# Mutations in a nanobody designed against ribonuclease VapC

The target is the bacterial ribonuclease VapC: MLVDTNIVSYFFRKDTRAAFYEPHVKGKTLFISFITVAELYKWPLERNWSDENKQRLIQYMRSYAVLPFDDQLAWKWAELTVAAKKAGNELSWADSWIAATALRHNLPLVTHNGKHFGKVPGVTLISENRENV

The starting binder is a 115-residue nanobody: EVQLVESGGGLVQAGESLRLSCAASGSSISTYIPGWYRQPPGKQREGVAAINEDGDTEYAESVKGRFAISKANAKNTVYLQMNSLRPEDTAVYYCKVFNNSESYWGQGTQVTVSS

Structure prediction before any mutation:
Amino acid sequence: MLVDTNIVSYFFRKDTRAAFYEPHVKGKTLFISFITVAELYKWPLERNWSDENKQRLIQYMRSYAVLPFDDQLAWKWAELTVAAKKAGNELSWADSWIAATALRHNLPLVTHNGKHFGKVPGVTLISENRENV
Amino acid sequence: EVQLVESGGGLVQAGESLRLSCAASGSSISTYIPGWYRQPPGKQREGVAAINEDGDTEYAESVKGRFAISKANAKNTVYLQMNSLRPEDTAVYYCKVFNNSESYWGQGTQVTVSS
Repeated sequence: MLVDTNIVSYFFRKDTRAAFYEPHVKGKTLFISFITVAELYKWPLERNWSDENKQRLIQYMRSYAVLPFDDQLAWKWAELTVAAKKAGNELSWADSWIAATALRHNLPLVTHNGKHFGKVPGVTLISENRENV
Repeated sequence: EVQLVESGGGLVQAGESLRLSCAASGSSISTYIPGWYRQPPGKQREGVAAINEDGDTEYAESVKGRFAISKANAKNTVYLQMNSLRPEDTAVYYCKVFNNSESYWGQGTQVTVSS
């Protein structure tokens, strides 16, 4: 399963929302996009975390398998972005790469922002947010 | 290892209340995220409520305003107060605790709400 940045954050921080996603992800191989790695590294810098807290996050991220950038991902991103623009359903930069990663690897996407991804054709969504479109 | 035992289920009329308890043994639950889940007849298990170590709570939309989760760390126990029960609340209710490394389920308690 591909998990987005918010889902990783919920588990790391022991957010109550993690309880709603834990049954979906338990015992499964969990993947994260390269963009999620970047977003998670940005978080300690914005918050001026201690070195100890930064290391706890980095160690925790080893629980996830990183899906790196490649040419096939770039091609999928280009296809998705052009189609979304023509349909009037443009995604943010980060969400577009996450959706492209899910499509590139044919993975279900676990996200609390299902509304953002609900209009992307071919993405199987798992979301416990009732604001889904 | 943690062992969880639910109690407080039963048969009730619509509009009535029940209080579920989940007694934990083996280890303290203070470092876990406790939650209640339910499996309605013929459906998949779904999340109902959770509480974290800071006392923050989260609820499924279908139970917001009717159900209240709480815990007593000194008693190693998690509670679910279920008010204004509806027939669609009929399910087996499960207690669960988890952290990043491990999780434990209770055996479940039946709640049946008749019209």

Residues are numbered sequentially along each chain, without an antibody numbering scheme. The site on VapC comprises helical residues F11, F12, T16, A18, A19, F20, E22, P23 and Y60, and loop residues K14, D15, K26 and R130. The starting nanobody meets it with all three CDRs and part of its framework, where Y37 hydrogen-bonds to the backbone of target A19.

All structures and effects described here come from computation, not experiment. Each design is compared with the template, the best design up to that point, which is initially the starting nanobody.

## T31E and E58W

In CDR1, T31 grazes target K14, while E58 in CDR2 lies against target T16, R17 and F20. With T31E and E58W, the nanobody is a much poorer predicted binder. No reliable complex emerges. Tryptophan may be too bulky here, but either mutation could be responsible.

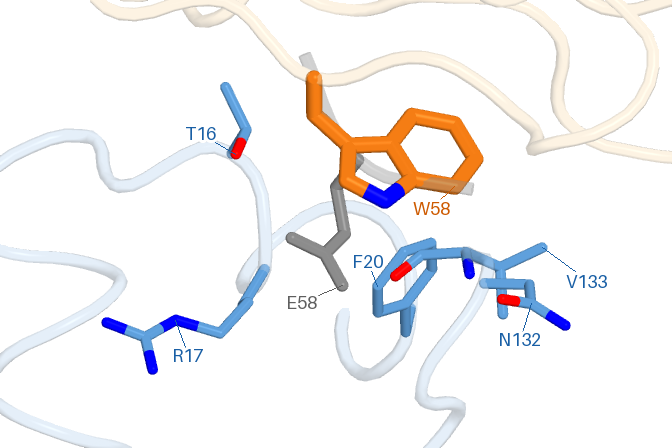
E58W near target T16, R17 and F20, with the old side chain in gray, the new one in orange and target residues in blue. The close-ups each come from a single predicted structure, whose polar contacts are dashed; some don't hold up in repeat predictions, and the text doesn't count them.

## T31P and D56E

This design mutates two peripheral residues: T31, beside target K14, and CDR2 residue D56, which brushes target T16. The pair is predicted to be neutral. P31 remains marginal, and E56 brings its negative charge near target D15 at no evident net cost.

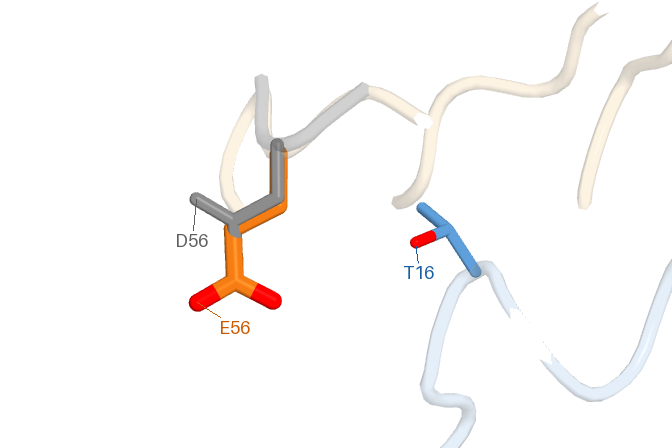
D56E beside target T16.

## T31I and S103A

T31I replaces the threonine at the edge of target K14, and S103A removes a CDR3 hydroxyl that hydrogen-bonds to target K26. Together they are predicted to weaken binding greatly, and the model finds no dependable placement. The missing hydroxyl may matter, although the isoleucine cannot be excluded.

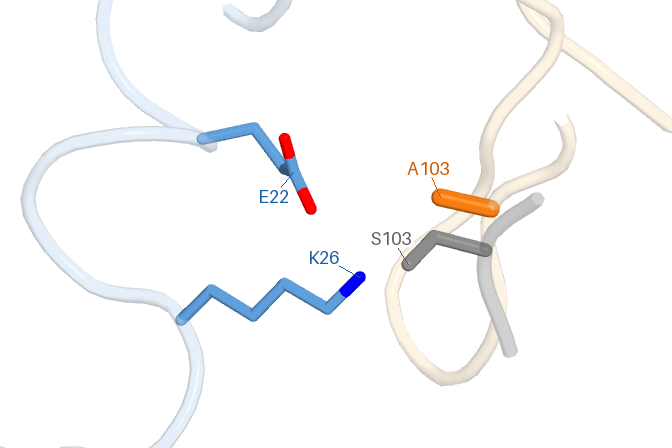
S103A with target E22 and K26.

## D56V and F98P

D56 has little contact with target T16, whereas F98 in CDR3 nestles among target F11, A18, A19 and E22. Introducing valine and proline, respectively, is predicted to be strongly deleterious. The binding geometry becomes uncertain, plausibly because proline both removes the ring and constrains the CDR3 backbone.

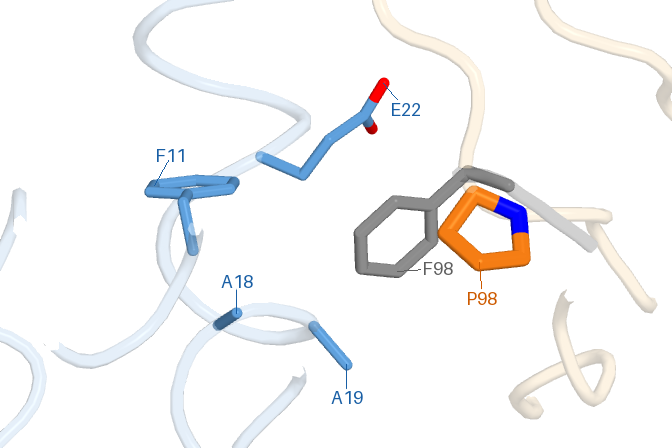
F98P, superimposed on the template's pose, with target F11, A18, A19 and E22.

## P34A and T57V

P34 in CDR1 makes no consistent contact with the target, and T57 in CDR2 only skims target T16. The design carrying P34A and T57V is a better predicted binder and becomes the template. Neither new residue adds a contact, so the interface does not explain the gain. An effect on the nanobody's own conformation is possible.

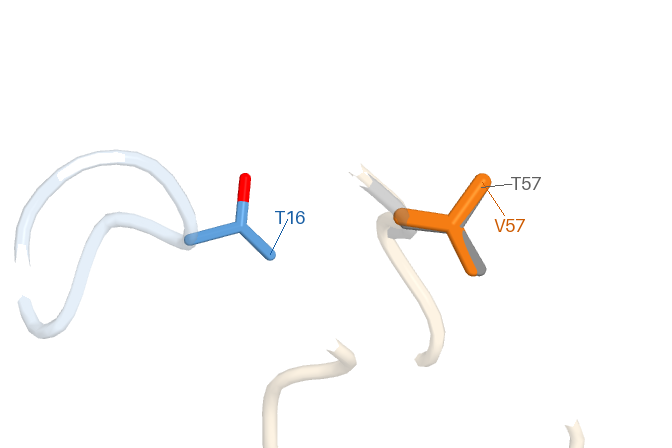
T57V beside target T16.

## D56E and Y59S

Both mutations fall in CDR2, where D56 and Y59 lightly touch target T16 and F20, respectively. Predicted binding is essentially unchanged. E56 and S59 are just as peripheral, suggesting that the tyrosine ring contributes little.

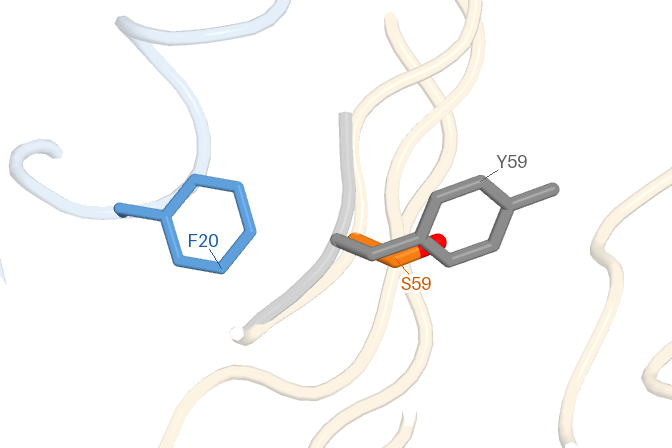
Y59S beside target F20.

## N100S and S101D

In CDR3, N100 rests on target Y60, and S101 has no persistent partner. N100S with S101D is predicted to weaken binding. S100 still meets Y60 and D101 remains unengaged, so the contacts leave the decline unexplained.

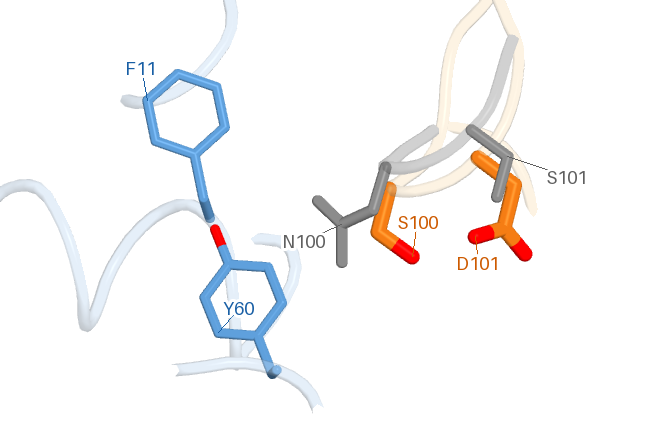
N100S and S101D with target F11 and Y60.

## K96G and N100Q

K96G removes a CDR3 lysine that forms a salt bridge with target E22, and N100Q lengthens the amide resting on target Y60. The combination is predicted to be beneficial, and both mutations enter the template.

G96 makes no stable contact, but Q100 hydrogen-bonds to the backbone of target F12 and packs against K14 as well as Y60. Target K14 also gains a hydrogen bond from the backbone of binder T31 and a salt bridge with binder E53. Framework residue W105 now meets target K26, while binder E58 leaves target R17. The longer reach of glutamine is a likely contributor, though glycine may also let the loop settle differently.

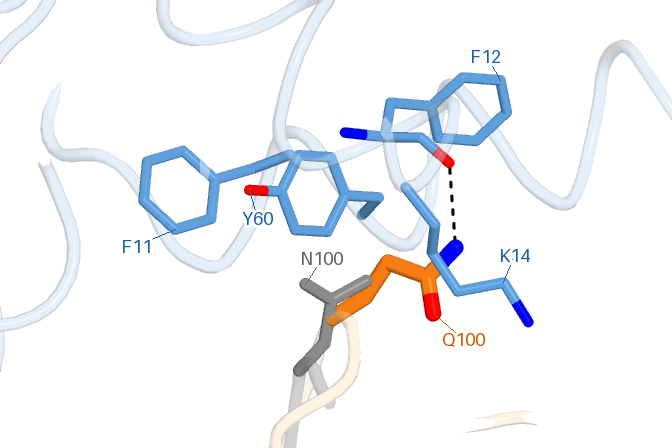
N100Q with target F11, F12, K14 and Y60.

## A50V and F98Y

A50V enlarges a CDR2 residue that just reaches target T16, A19 and F20. F98Y adds a hydroxyl to the ring lying among target F11, A18, A19 and E22. The result is a far poorer predicted binder.

V50 packs more closely on its neighbours, but Y98 loses A18. Binder I33 moves from target K14 to T16 and A19, binder T31 and N52 lose their hydrogen bonds to K14, and the backbone of binder G47 bonds to target E128. The added bulk appears to shift the nanobody away from K14.

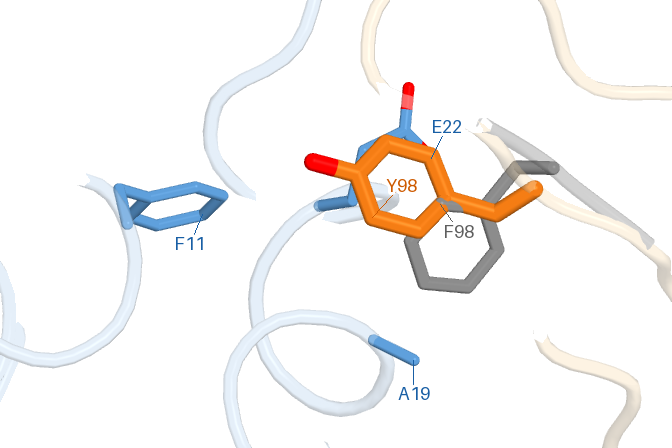
F98Y with target F11, A19 and E22, the template being superimposed on the new pose.

## F98L and Q100D

F98L makes the side chain among target F11, A18, A19 and E22 aliphatic. Q100D replaces the amide that engages target F12, K14 and Y60. This pairing has no appreciable effect on predicted binding, and the template stands. L98 keeps the same partners, suggesting that aromaticity is dispensable. D100 loses F12 and K14 but retains Y60 and forms a salt bridge with target R56, which may compensate.

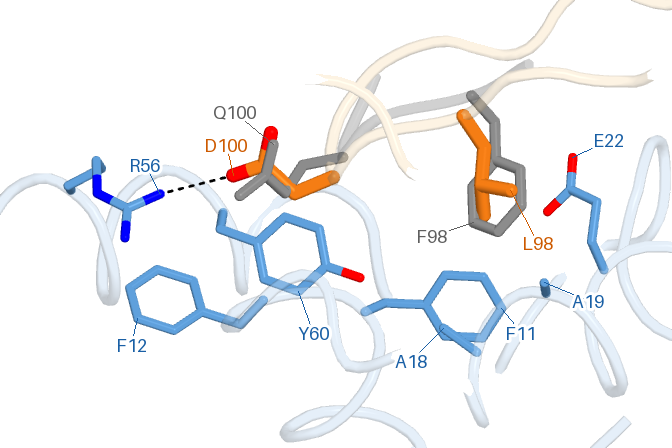
F98L and Q100D with target F11, F12, A18, A19, E22, R56 and Y60.

## N52H and F98W

N52 in CDR2 hydrogen-bonds to the backbone of target K14 and lies against T16, while F98 covers the patch around target F11 and A19. Enlarging them to histidine and tryptophan is predicted to be highly deleterious. No credible complex is obtained, and crowding at either position could account for this.

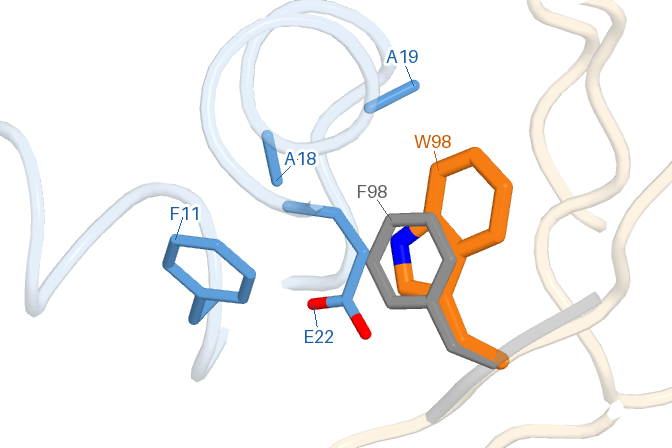
F98W, superimposed on the template's pose, with target F11, A18, A19 and E22.

## F98G and S103G

Glycine replaces both F98, on the target F11 patch, and S103, which in this template only grazes target E22 and K26. Predicted binding weakens sharply, with no well-defined pose. Stripping the side chain from position 98 probably leaves the hydrophobic patch uncovered, and the added glycines may also loosen CDR3.

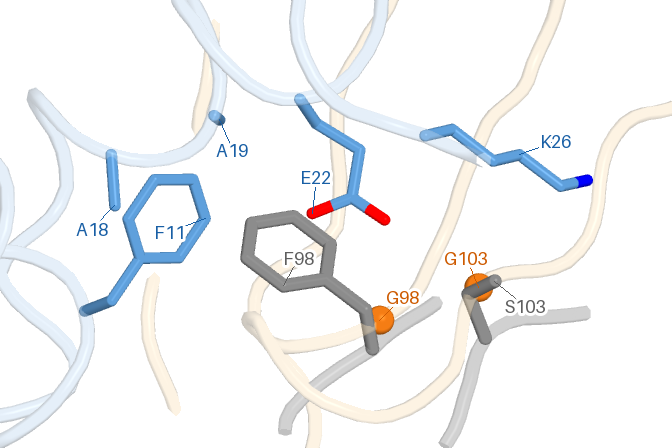
F98G and S103G with target F11, A18, A19, E22 and K26.

## I33L and A50Y

I33L reshapes the CDR1 side chain lying against target K14, and A50Y places a ring where alanine just reaches target T16, A19 and F20. This design is a much poorer predicted binder and cannot be placed with confidence. Together with the A50V design, it suggests little room at position 50, although neither tests that position alone.

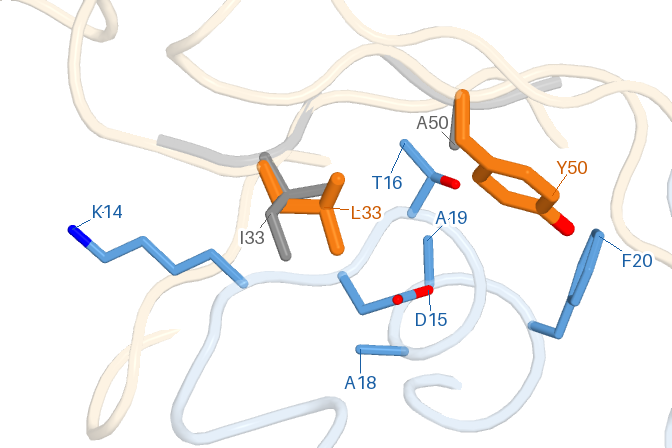
I33L and A50Y with target K14, D15, T16, A18, A19 and F20.

## Y59S and F98I

Y59 sits at the fringe of target F20 and R130, and F98 contacts target F11, A18, A19 and E22. Y59S with F98I is predicted to be neutral. S59 still brushes F20, while I98 packs only against A18 and E22. A medium-sized hydrophobic residue apparently suffices, even with less coverage.

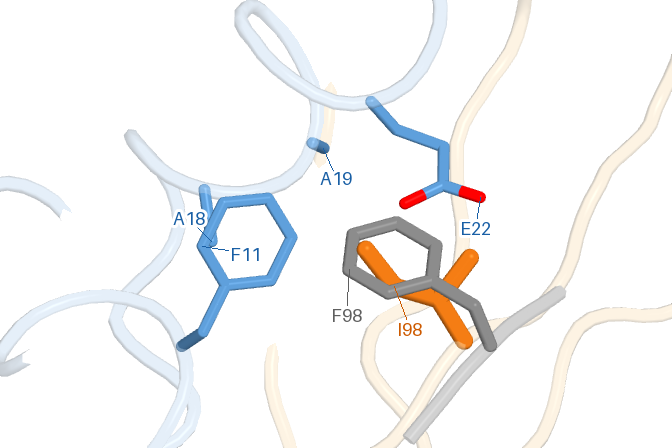
F98I with target F11, A18, A19 and E22.

## D56T and Q100R

D56T alters the marginal contact with target T16, and Q100R replaces the glutamine that reaches target F12, K14 and Y60. The mutations are predicted to weaken binding. T56 stays marginal, and binder E58 gains contact with target T16 and R17. R100 keeps the F12 backbone bond and packs on F12 and Y60, but loses K14. Its positive charge may be unwelcome near target R13 and K14.

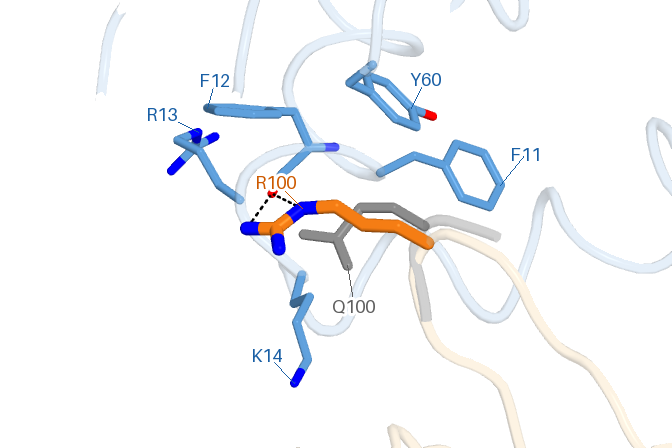
Q100R with target F11, F12, R13, K14 and Y60.

## D56S and Q100N

D56S changes the residue skimming target T16, while Q100N restores asparagine in place of the glutamine spanning target F12, K14 and Y60. The predicted effect is severely deleterious.

S56 remains peripheral, and N100 retains only Y60. Binder T31 and E53 lose their bonds to target K14 and binder W105 leaves target K26, while binder E58 returns to target T16 and R17. This reverses much of what accompanied K96G and N100Q, although G96 is still present. Asparagine seems to lack both the reach of glutamine and the compensating charge of aspartate, but D56S may share the blame.

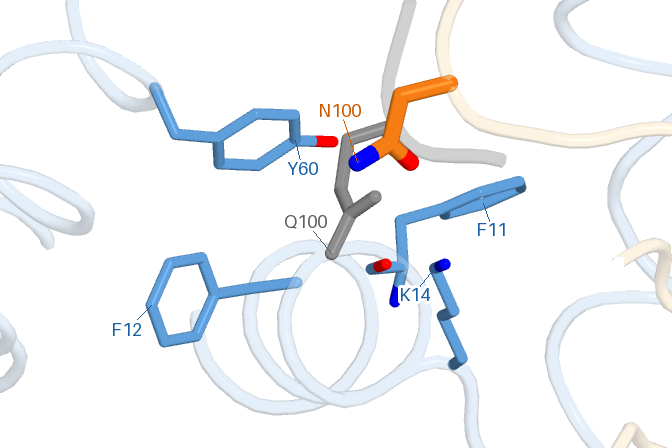
Q100N with target F11, F12, K14 and Y60.

## I33V and Y59D

I33V shortens the side chain against target K14, and Y59D puts an acid at the edge of target F20 and R130. The design is neither a better nor a poorer predicted binder. V33 preserves the K14 contact and D59 only grazes F20, so little of consequence seems to change.

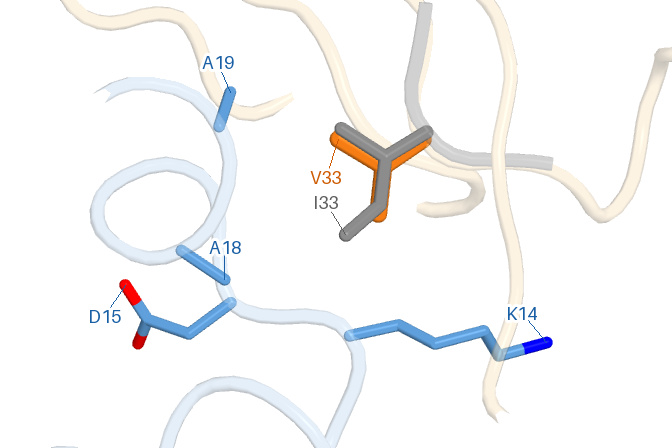
I33V with target K14, D15, A18 and A19.

## N52D and Y59L

N52D replaces the amide that bonds to the backbone of target K14 and touches T16, while Y59L alters the residue bordering target F20 and R130. Binding is predicted to weaken substantially. D52 keeps T16 but loses the hydrogen bond, and L59 remains marginal. Since position 59 accepts serine and aspartate in other designs, N52D is the likelier cause: a carboxylate cannot donate a hydrogen bond to a backbone carbonyl.

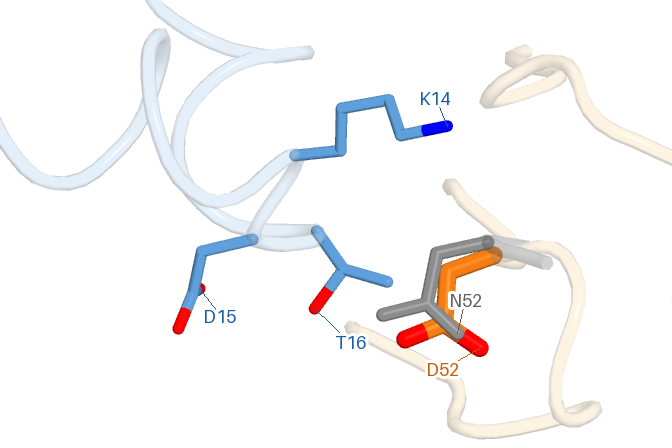
N52D with target K14, D15 and T16.

## The final design and the preferences of the site

The best design carries P34A, T57V, K96G and N100Q. It has a confidently modelled interface and is a far better predicted binder than the starting nanobody.

Its sequence is: EVQLVESGGGLVQAGESLRLSCAASGSSISTYIAGWYRQPPGKQREGVAAINEDGDVEYAESVKGRFAISKANAKNTVYLQMNSLRPEDTAVYYCGVFNQSESYWGQGTQVTVSS

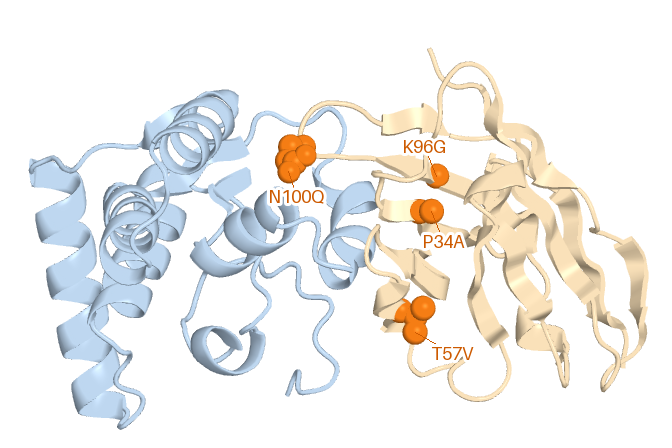
The final complex, with the target in pale blue, the binder in pale orange and the mutated side chains as orange spheres.

Because mutations come in pairs, preferences at single positions are inferences. The predictions favor a binder that surrounds target K14, using the T31 backbone, isoleucine or valine at 33, a hydrogen-bond donor such as asparagine at 52, and the acid E53. At binder position 100 they favor glutamine, which reaches the backbone of target F12 while touching K14 and Y60. Aspartate, paired with target R56, appears a workable alternative.

The target patch of F11, A18, A19 and E22 favors phenylalanine, leucine or isoleucine at binder position 98. Around it, binder Y37 holds target A19 and P23, binder W105 rests on target K26, and binder E58 and E61 form salt bridges with target R130. The salt bridge from binder position 96 to target E22 appears dispensable, and position 59 seems permissive.

The predictions disfavor designs with added bulk at binder position 50, histidine or aspartate at 52, or glycine, proline, tyrosine or tryptophan at 98. They also disfavor those that exchange Q100 for arginine or asparagine, and more generally changes that loosen the hold on target K14 without offering a compensating contact.